Student: The target is large ribosomal subunit protein bL17 from Francisella tularensis subsp. holarctica: MRHRKQGRKFGRTSSHRKAMFKNMSASLINHELIKTTLPKAKELRTIVEPLVTLAKREHKLRQELDTNSNEFKAQSVALRRQAFDFLRNKAAVTKLFEEFGARYAERAGGYTRILKCGYRFGDKAPMAFIELVDRPQVEEAADEE

The starting nanobody, numbered sequentially, is: QVQLQESGGGLVQPGGSLRLSCAASGFTFSYYHMYWVRQAPEKGLEWVSTITYDGSQKYYKDSVKGRFTVSRDNAKNTLYLQMNSLKPEDAAQYYCARGHSKYYDVIYRGQGTQVTVSS

Co-folded model of the target and the binder:
């Protein structure tokens, strides 16, 4: 009873798992909210938030460099390739860099929120929404005495 | 402050229809995904439906799929839930809800509107 065969299970599961998370990441970026199981929502957070960080780096470069310079173009392409190598989705990469870089420029982290939403029919898996937080909002300036 | 005001509840017969509305104010409505949740007597809060900030994606609890339709009008800051083929099991207080911008596990909701399915 002590003889377990682990390696075969990990290899195949890992390949399927990577493809699934690529697709979910692109969907989350494109739609800014998806429904999935609670464990998958937690894992997806650890994947998508570093992608947002890449977009924030490009946003900072746009503020600091001439966007027509060779220096900017080289760094921008490298950052977008990094995201595309994972996402494999042009629309998601475009949205990530064109919208989220600026949106989260002043936020130090925590770009996603998970909200529990009951259990899946049949197997009763715990379900959740994961969303991107803080779409641009002009906070009303309130004068207090 | 965030304000959500639900309306459109009432008494209907099984198989009947109601359209719920939620008027939103105190925040930029079009920036937020919106949720419908409900609470029946002796039960906890139950998720019903979700719509993305731009209306492009809609989600439903399995038991209401095909009967309920969520929609939003961002120009009017209003969320809707069209409920058709109502069942006794749908009777509940219905709330519209928004996620809290600061506290991840907190939601804003209104006072709710009562849906009663009788006979």
């Amino acid at each position: 009873m002590r003889h377990r065969k682990q390696g075969r299970k990990f290899g195949r599961t890992s390949s399927h798992r990577k493809a699934m998370f690529k697709n979910m990441s692109a969907s989350l970026i494109n739609h800014e909210l998806i429904k999935t199981t609670l464990p998958k929502a937690k894992e997806l957070r650890t994947i998508v938030e570093p992608l947002v960080t890449l977009a924030k780096r490009e946003h900072k470069l746009r503020q600091e460099l001439d966007t027509n310079s060779n220096e900017f173009k080289a760094q921008s392409v490298a950052l977008r390739r990094q995201a595309f190598d994972f996402l494999r989705n042009k629309a998601a990469v475009t949205k990530l860099f064109e919208e989220f870089g600026a949106r989260y420029a002043e936020r130090a982290g925590g770009y996603t929120r998970i909200l529990k939403c009951g259990y899946r029919f049949g197997d009763k898996a715990p379900m959740a929404f994961i969303e991107l937080v803080d779409r641009p909002q002009v906070e009303e300036a309130a004068d207090e005495e | 402050q965030v304000q959500l005001q639900e309306s459109g509840g009432g008494l209907v017969q099984p198989g009947g229809s109601l359209r719920l509305s939620c008027a939103a104010s105190g925040f930029t409505f079009s920036y937020y995904h919106m949720y419908w949740v409900r609470q029946a007597p002796e039960k906890g809060l139950e998720w019903v439906s979700t719509i993305t900030y731009d209306g492009s994606q809609k989600y439903y609890k399995d038991s209401v799929k095909g009967r309920f339709t969520v929609s939003r009008d961002n120009a009017k800051n209003t969320l809707y839930l069209q409920m058709n083929s109502l069942k006794p099991e749908d009777a509940a207080q219905y709330y519209c809800a928004r996620g809290h911008s600061k506290y991840y596990d907190v939601i804003y909701r209104g006072q709710g509107t009562q849906v009663t399915v009788s006979s």

Tutor: All structures and binding outcomes here are predicted, not measured.

Student: Is the Q57K, Y104P variant going to bind the target worse?

Tutor: Probably worse, by prediction. In the starting binder, Q57 in CDR2 rests against target H31, and Y104 in CDR3 against target R113. The variant has no reliable pose to show which mutation matters. The starting design remains the parent sequence.

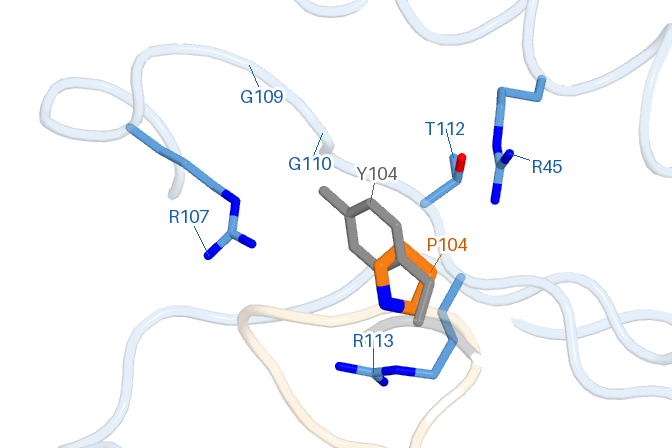
Y104P near target R45, T112 and R113, with the old side chain gray, the new one orange and target residues blue. Dashes in these pictures mark polar contacts in a single prediction; a bond that most other predictions lack is treated as absent in the text.

Student: How do H33E and T52V affect the thermodynamic favourability of binding?

Tutor: It is predicted to go down. Binder H33 hydrogen-bonds to the backbone of target E32 and touches L33, E131 and R135, while binder T52 also meets L33. The variant cannot be placed confidently. A glutamate beside acidic E32 and E131 may be repelled, though T52V could contribute too.

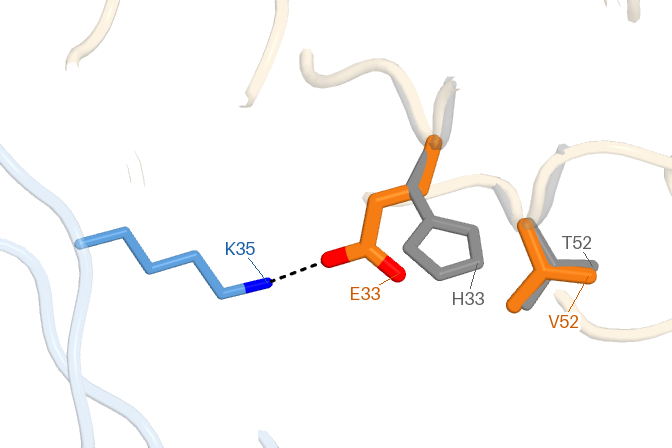
H33E and T52V with target K35, the old binder overlaid on the new pose.

Student: Is binding better after G99H, or not?

Tutor: Better, yes, in the model. This CDR3 glycine only grazes target R113, whereas histidine reaches target L115. Covering that hydrophobic side chain may outweigh the contacts lost by binder Y35 with L115 and binder W47 with target C117. G99H joins the parent sequence.

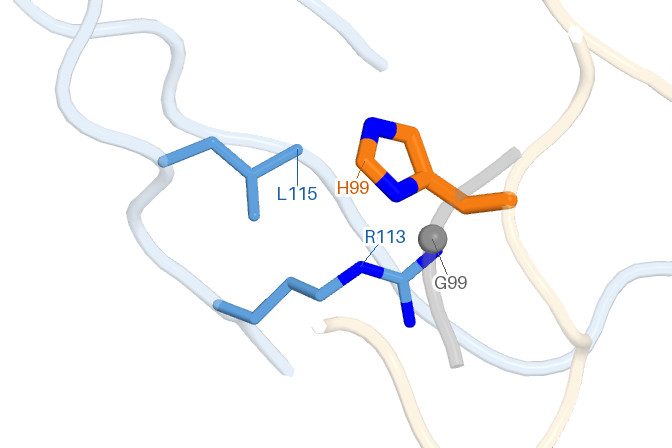
G99H with target R113 and L115.

Student: With Y31N, Q57I and Y104R, would the binder hold on more firmly?

Tutor: No, less firmly, the prediction says. Binder N31 keeps the backbone hydrogen bond to target R135, but I57 cannot make glutamine's hydrogen bond to target H31. Binder R104 bonds to target T112 and R113, yet sits near the positive charges of R45, R107 and R113. Binder Y53 also loses its bonds to target E32 and K95. Repulsion and lost bonds could both contribute.

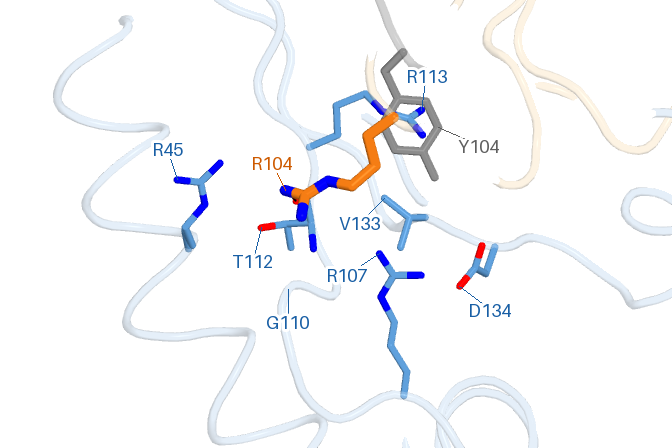
Y104R with target R45, R107, T112 and R113.

Student: I'm considering ordering just Y31N with Y104R. Does that bind better or worse than the parent sequence?

Tutor: Worse; predicted binding drops even with Q57 intact. Binder position 31 trades its contacts with target R135 and P136 for a hydrogen bond to E139. Binder R104 gives up tyrosine's contact with target R113 and lies near positive R45. Either exchange may be costly.

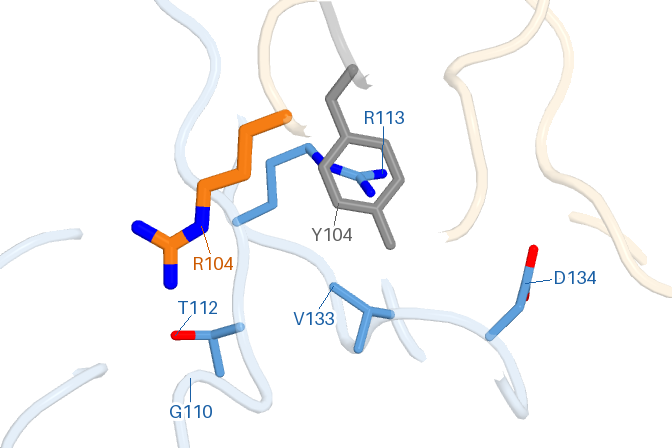
Y104R with target T112, R113 and V133.

Student: Would you expect Y104R alone to loosen the hold?

Tutor: No, the modelled hold is about unchanged. Arginine lies against target R45 and R113, where packing may offset repulsion. This suggests that Y31N hurts the previous variant, at least in that combination. The parent sequence keeps Y104.

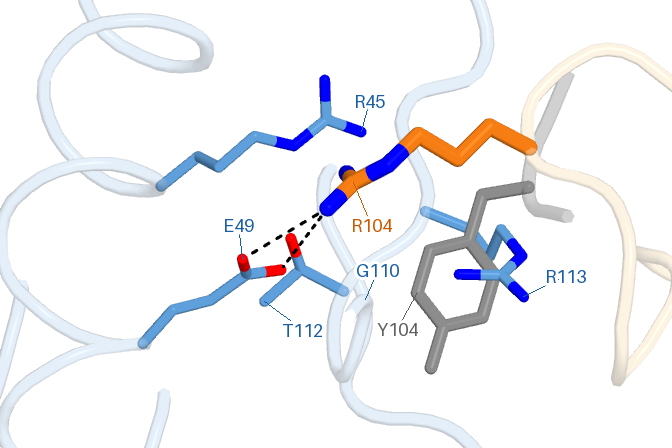
Y104R with target R45, E49 and R113, the old binder overlaid on the new pose.

Student: Is the H99A, Y104P variant going to bind worse?

Tutor: Yes, it is predicted to be far worse. Binder A99 still touches target L115 and adds R113, but P104 only skims the strand from R113 to L115, and the pose shifts. Proline may constrain the loop while removing tyrosine's broad surface, although its effect is not isolated.

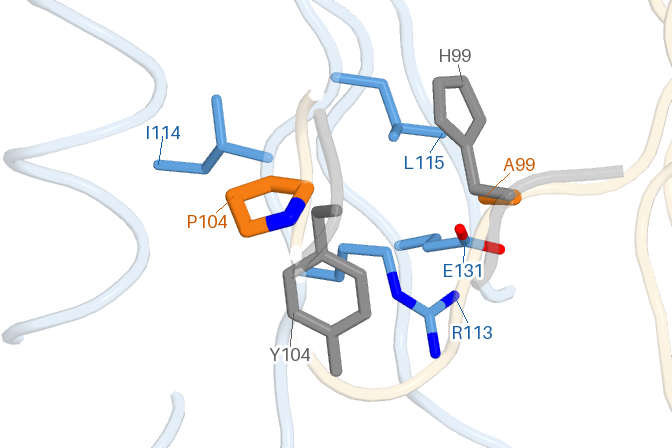
H99A and Y104P with target R113, I114 and L115, the old binder overlaid on the new pose.

Student: What do T28N and H99L do to the favourability of binding?

Tutor: It falls, as computed. Binder position 28 loses a faint contact with target E139. Binder L99 keeps target L115 and adds E131 and a backbone hydrogen bond to R135. However, binder Y31 leaves target P136, and binder W47 leaves target K35, so the local gains may come at the wider interface's expense.

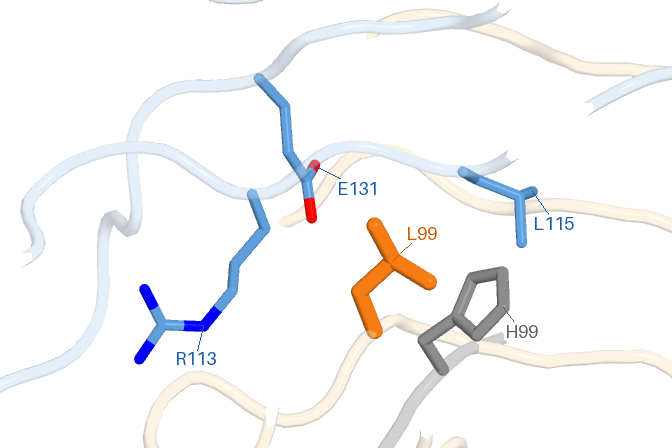
H99L with target R113, L115 and E131.

Student: Is binding better after Y32H, H99E and K102H?

Tutor: No, the prediction is far worse, with no dependable pose. Binder Y32 and K102 have little or no target contact beforehand, while H99 sits on target L115. Glutamate may suit that hydrophobic spot poorly, but the other mutations cannot be cleared.

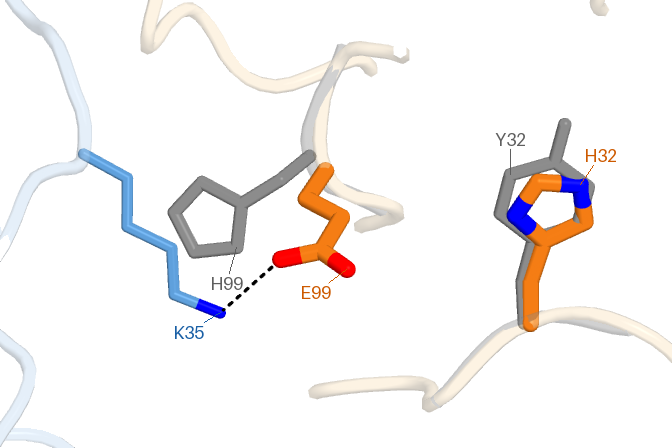
H99E and Y32H with target K35, the old binder overlaid on the new pose.

Student: Would F27R with Y104I give a firmer hold?

Tutor: Yes, a firmer one in the model. Binder I104 keeps the contact with target R113 and adds L115, a natural partner for a branched hydrocarbon. Binder R27 just brushes target E139, whereas phenylalanine has no lasting contact, so attraction to this acidic stretch may help too. Both mutations enter the parent sequence.

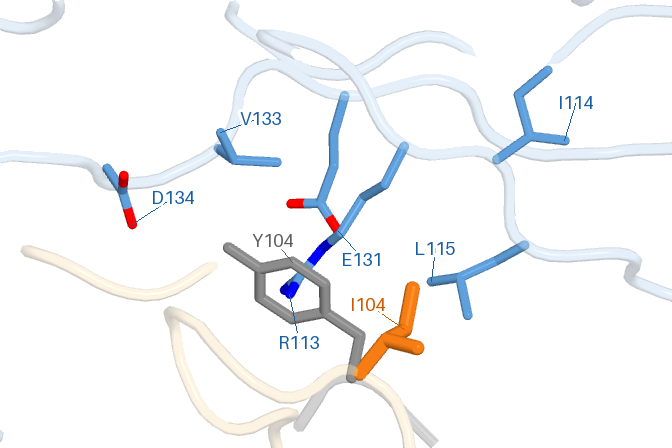
Y104I with target R113, I114 and L115.

Student: Suppose I order I104R with V106E. Is that better or worse?

Tutor: Better; predicted binding improves. The pose shifts, and binder R104 exchanges isoleucine's contacts for packing against target R45 and a salt bridge with E49. Binder position 106 goes from no stable contact to grazing target L115, and binder Y35 gains L115 and a hydrogen bond to target E131.

The salt bridge, absent from the earlier arginine variants, may compensate for the nearby positive charges of target R45 and R113. Neither mutation can take sole credit, and both carry forward.

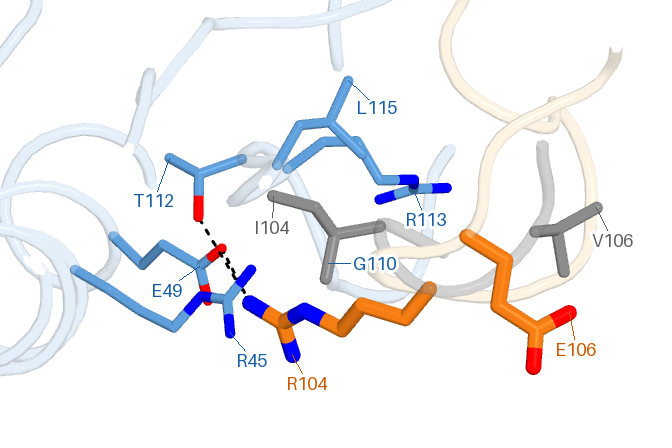
I104R and V106E with target R45, E49 and L115, the old binder overlaid on the new pose.

Student: Would you expect Y31N, H99G and H100D to loosen the hold?

Tutor: No, they are predicted to tighten it slightly. Binder position 31 is now marginal with either residue. Restoring G99 removes histidine's packing and its hydrogen bond to target E131, but binder D100 makes a backbone hydrogen bond to target R113, which H100 hardly reaches. Binder R104 settles against target G110 and T112, perhaps because glycine lets the loop adjust. All three mutations join the parent sequence.

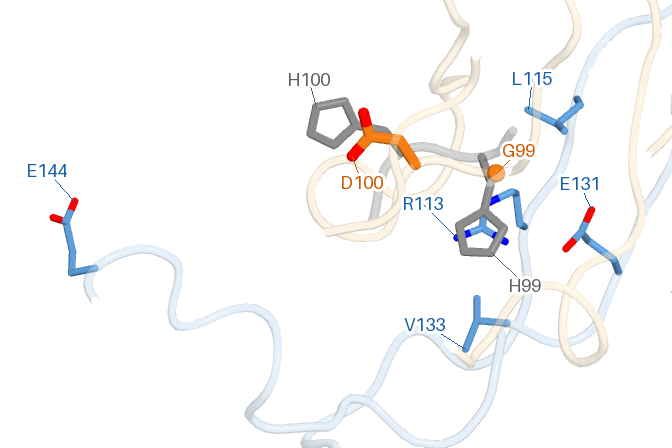
H99G and H100D with target R113, E131 and V133.

Student: Will the Y35L, R104E, D105F variant bind worse?

Tutor: Yes, far worse by prediction, and no trustworthy pose emerges. Leucine cannot make binder Y35's hydrogen bond to target E131. R104E puts an acid in place of target E49's salt-bridge partner, and D105F removes the charge that pairs with target R45. Any of these could explain the drop.

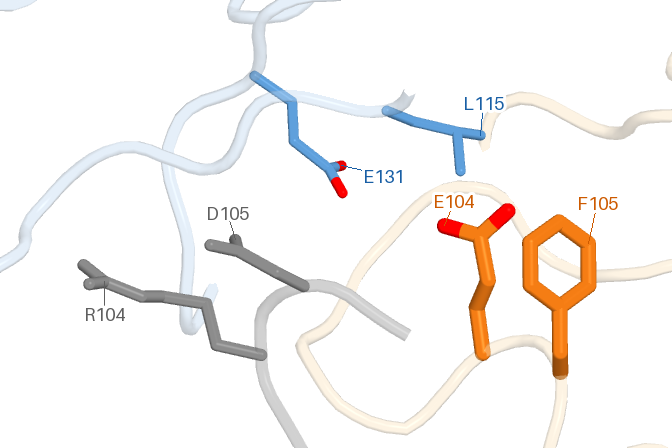
R104E and D105F with target L115 and E131, the old binder overlaid on the new pose.

Student: How is the favourability of binding affected by R27F, Q57K and R104P?

Tutor: It drops sharply in the model. Binder K57 still touches target H31, but F27 loses arginine's salt bridge to target E140. Binder P104 keeps only the backbone bond to target R113, giving up the E49 bridge and packing on G110, T112, R113 and V133. That looks like the largest loss, though it is not isolated.

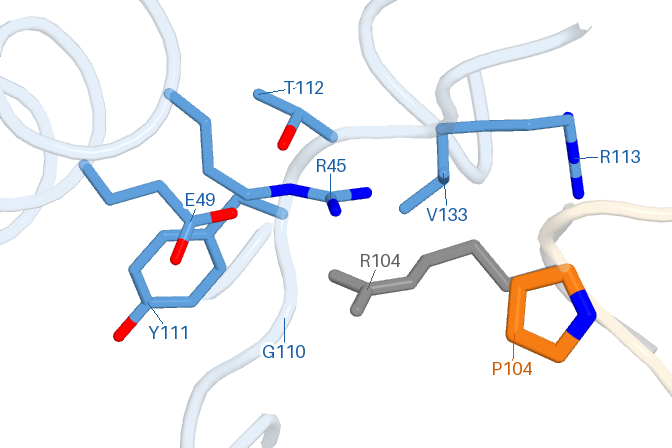
R104P with target E49, G110, T112 and R113.

Student: Is binding better after R27F and S101T, or not?

Tutor: Not better; the prediction is about unchanged. The bridge to target E140 disappears again, while binder T101, like serine, only brushes the target. That bridge may be dispensable, or offset by new hydrogen bonds from binder N31 and D62 to the target backbone. The parent sequence stays.

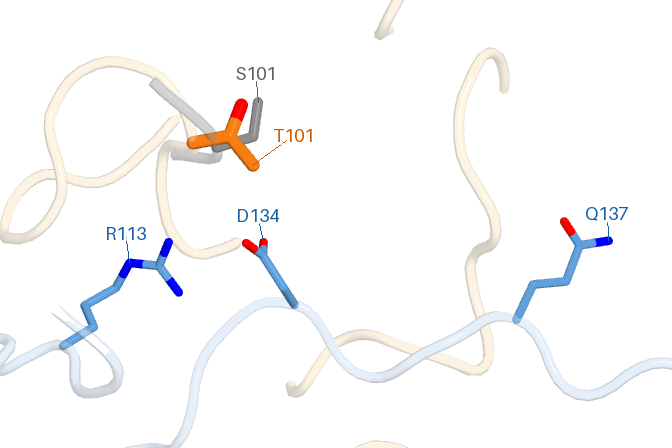
S101T with target R113, D134 and Q137.

Student: With S101T and Y103K, would the binder hold on more firmly?

Tutor: No, it is expected to hold about as firmly as before. Binder position 101 still scarcely meets target R113, and neither residue at 103 makes a consistent contact, which may explain the tolerance. Neither mutation is kept.

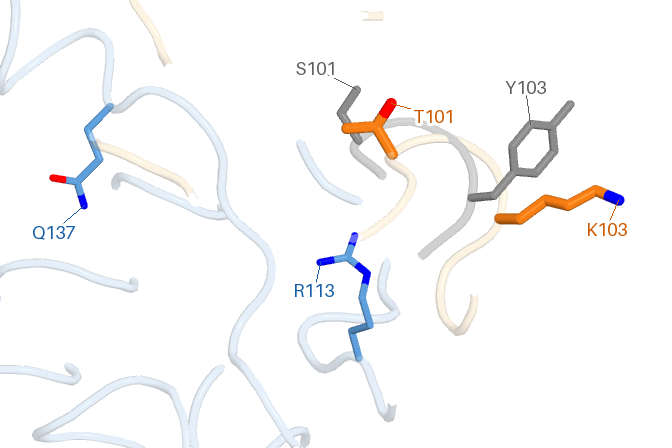
S101T and Y103K with target R113 and Q137.

Student: Which design comes out best overall?

Tutor: The one carrying F27R, Y31N, H100D, Y104R and V106E, with glycine back at 99. It is predicted to bind far better than the start, through a confidently modelled interface: QVQLQESGGGLVQPGGSLRLSCAASGRTFSNYHMYWVRQAPEKGLEWVSTITYDGSQKYYKDSVKGRFTVSRDNAKNTLYLQMNSLKPEDAAQYYCARGDSKYRDEIYRGQGTQVTVSS

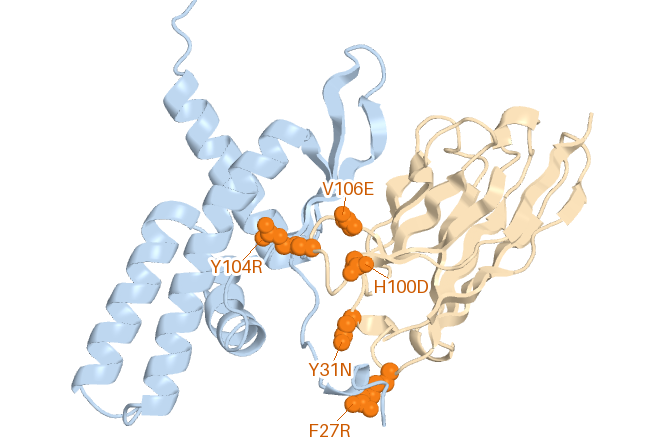
The final complex, with the target pale blue, the binder pale orange and side chains that differ from the start as orange spheres.

Student: So what does this target want from a binder?

Tutor: The predictions favour an aromatic core, with binder Y35, W47 and Y59 covering target L33, K35, L115, C117 and F129. Binder H33 and Y35 add hydrogen bonds to target E32 and E131. This rests mainly on contacts, since none of these residues is mutated alone.

In CDR3, they favour complementary charges, binder R104 with target E49 and binder D105 with target R45, plus backbone hydrogen bonds along the target strand from T112 to I114. Context matters: arginine at 104 accompanies a gain only when it reaches E49, and histidine at 99 helps the starting loop but is dispensable in the final one. Binder positions 27, 101 and 103 appear tolerant.

Avoid proline at 104, acids at 33 or 99, and removing the CDR3 salt bridges, remembering that each warning comes from variants with several mutations.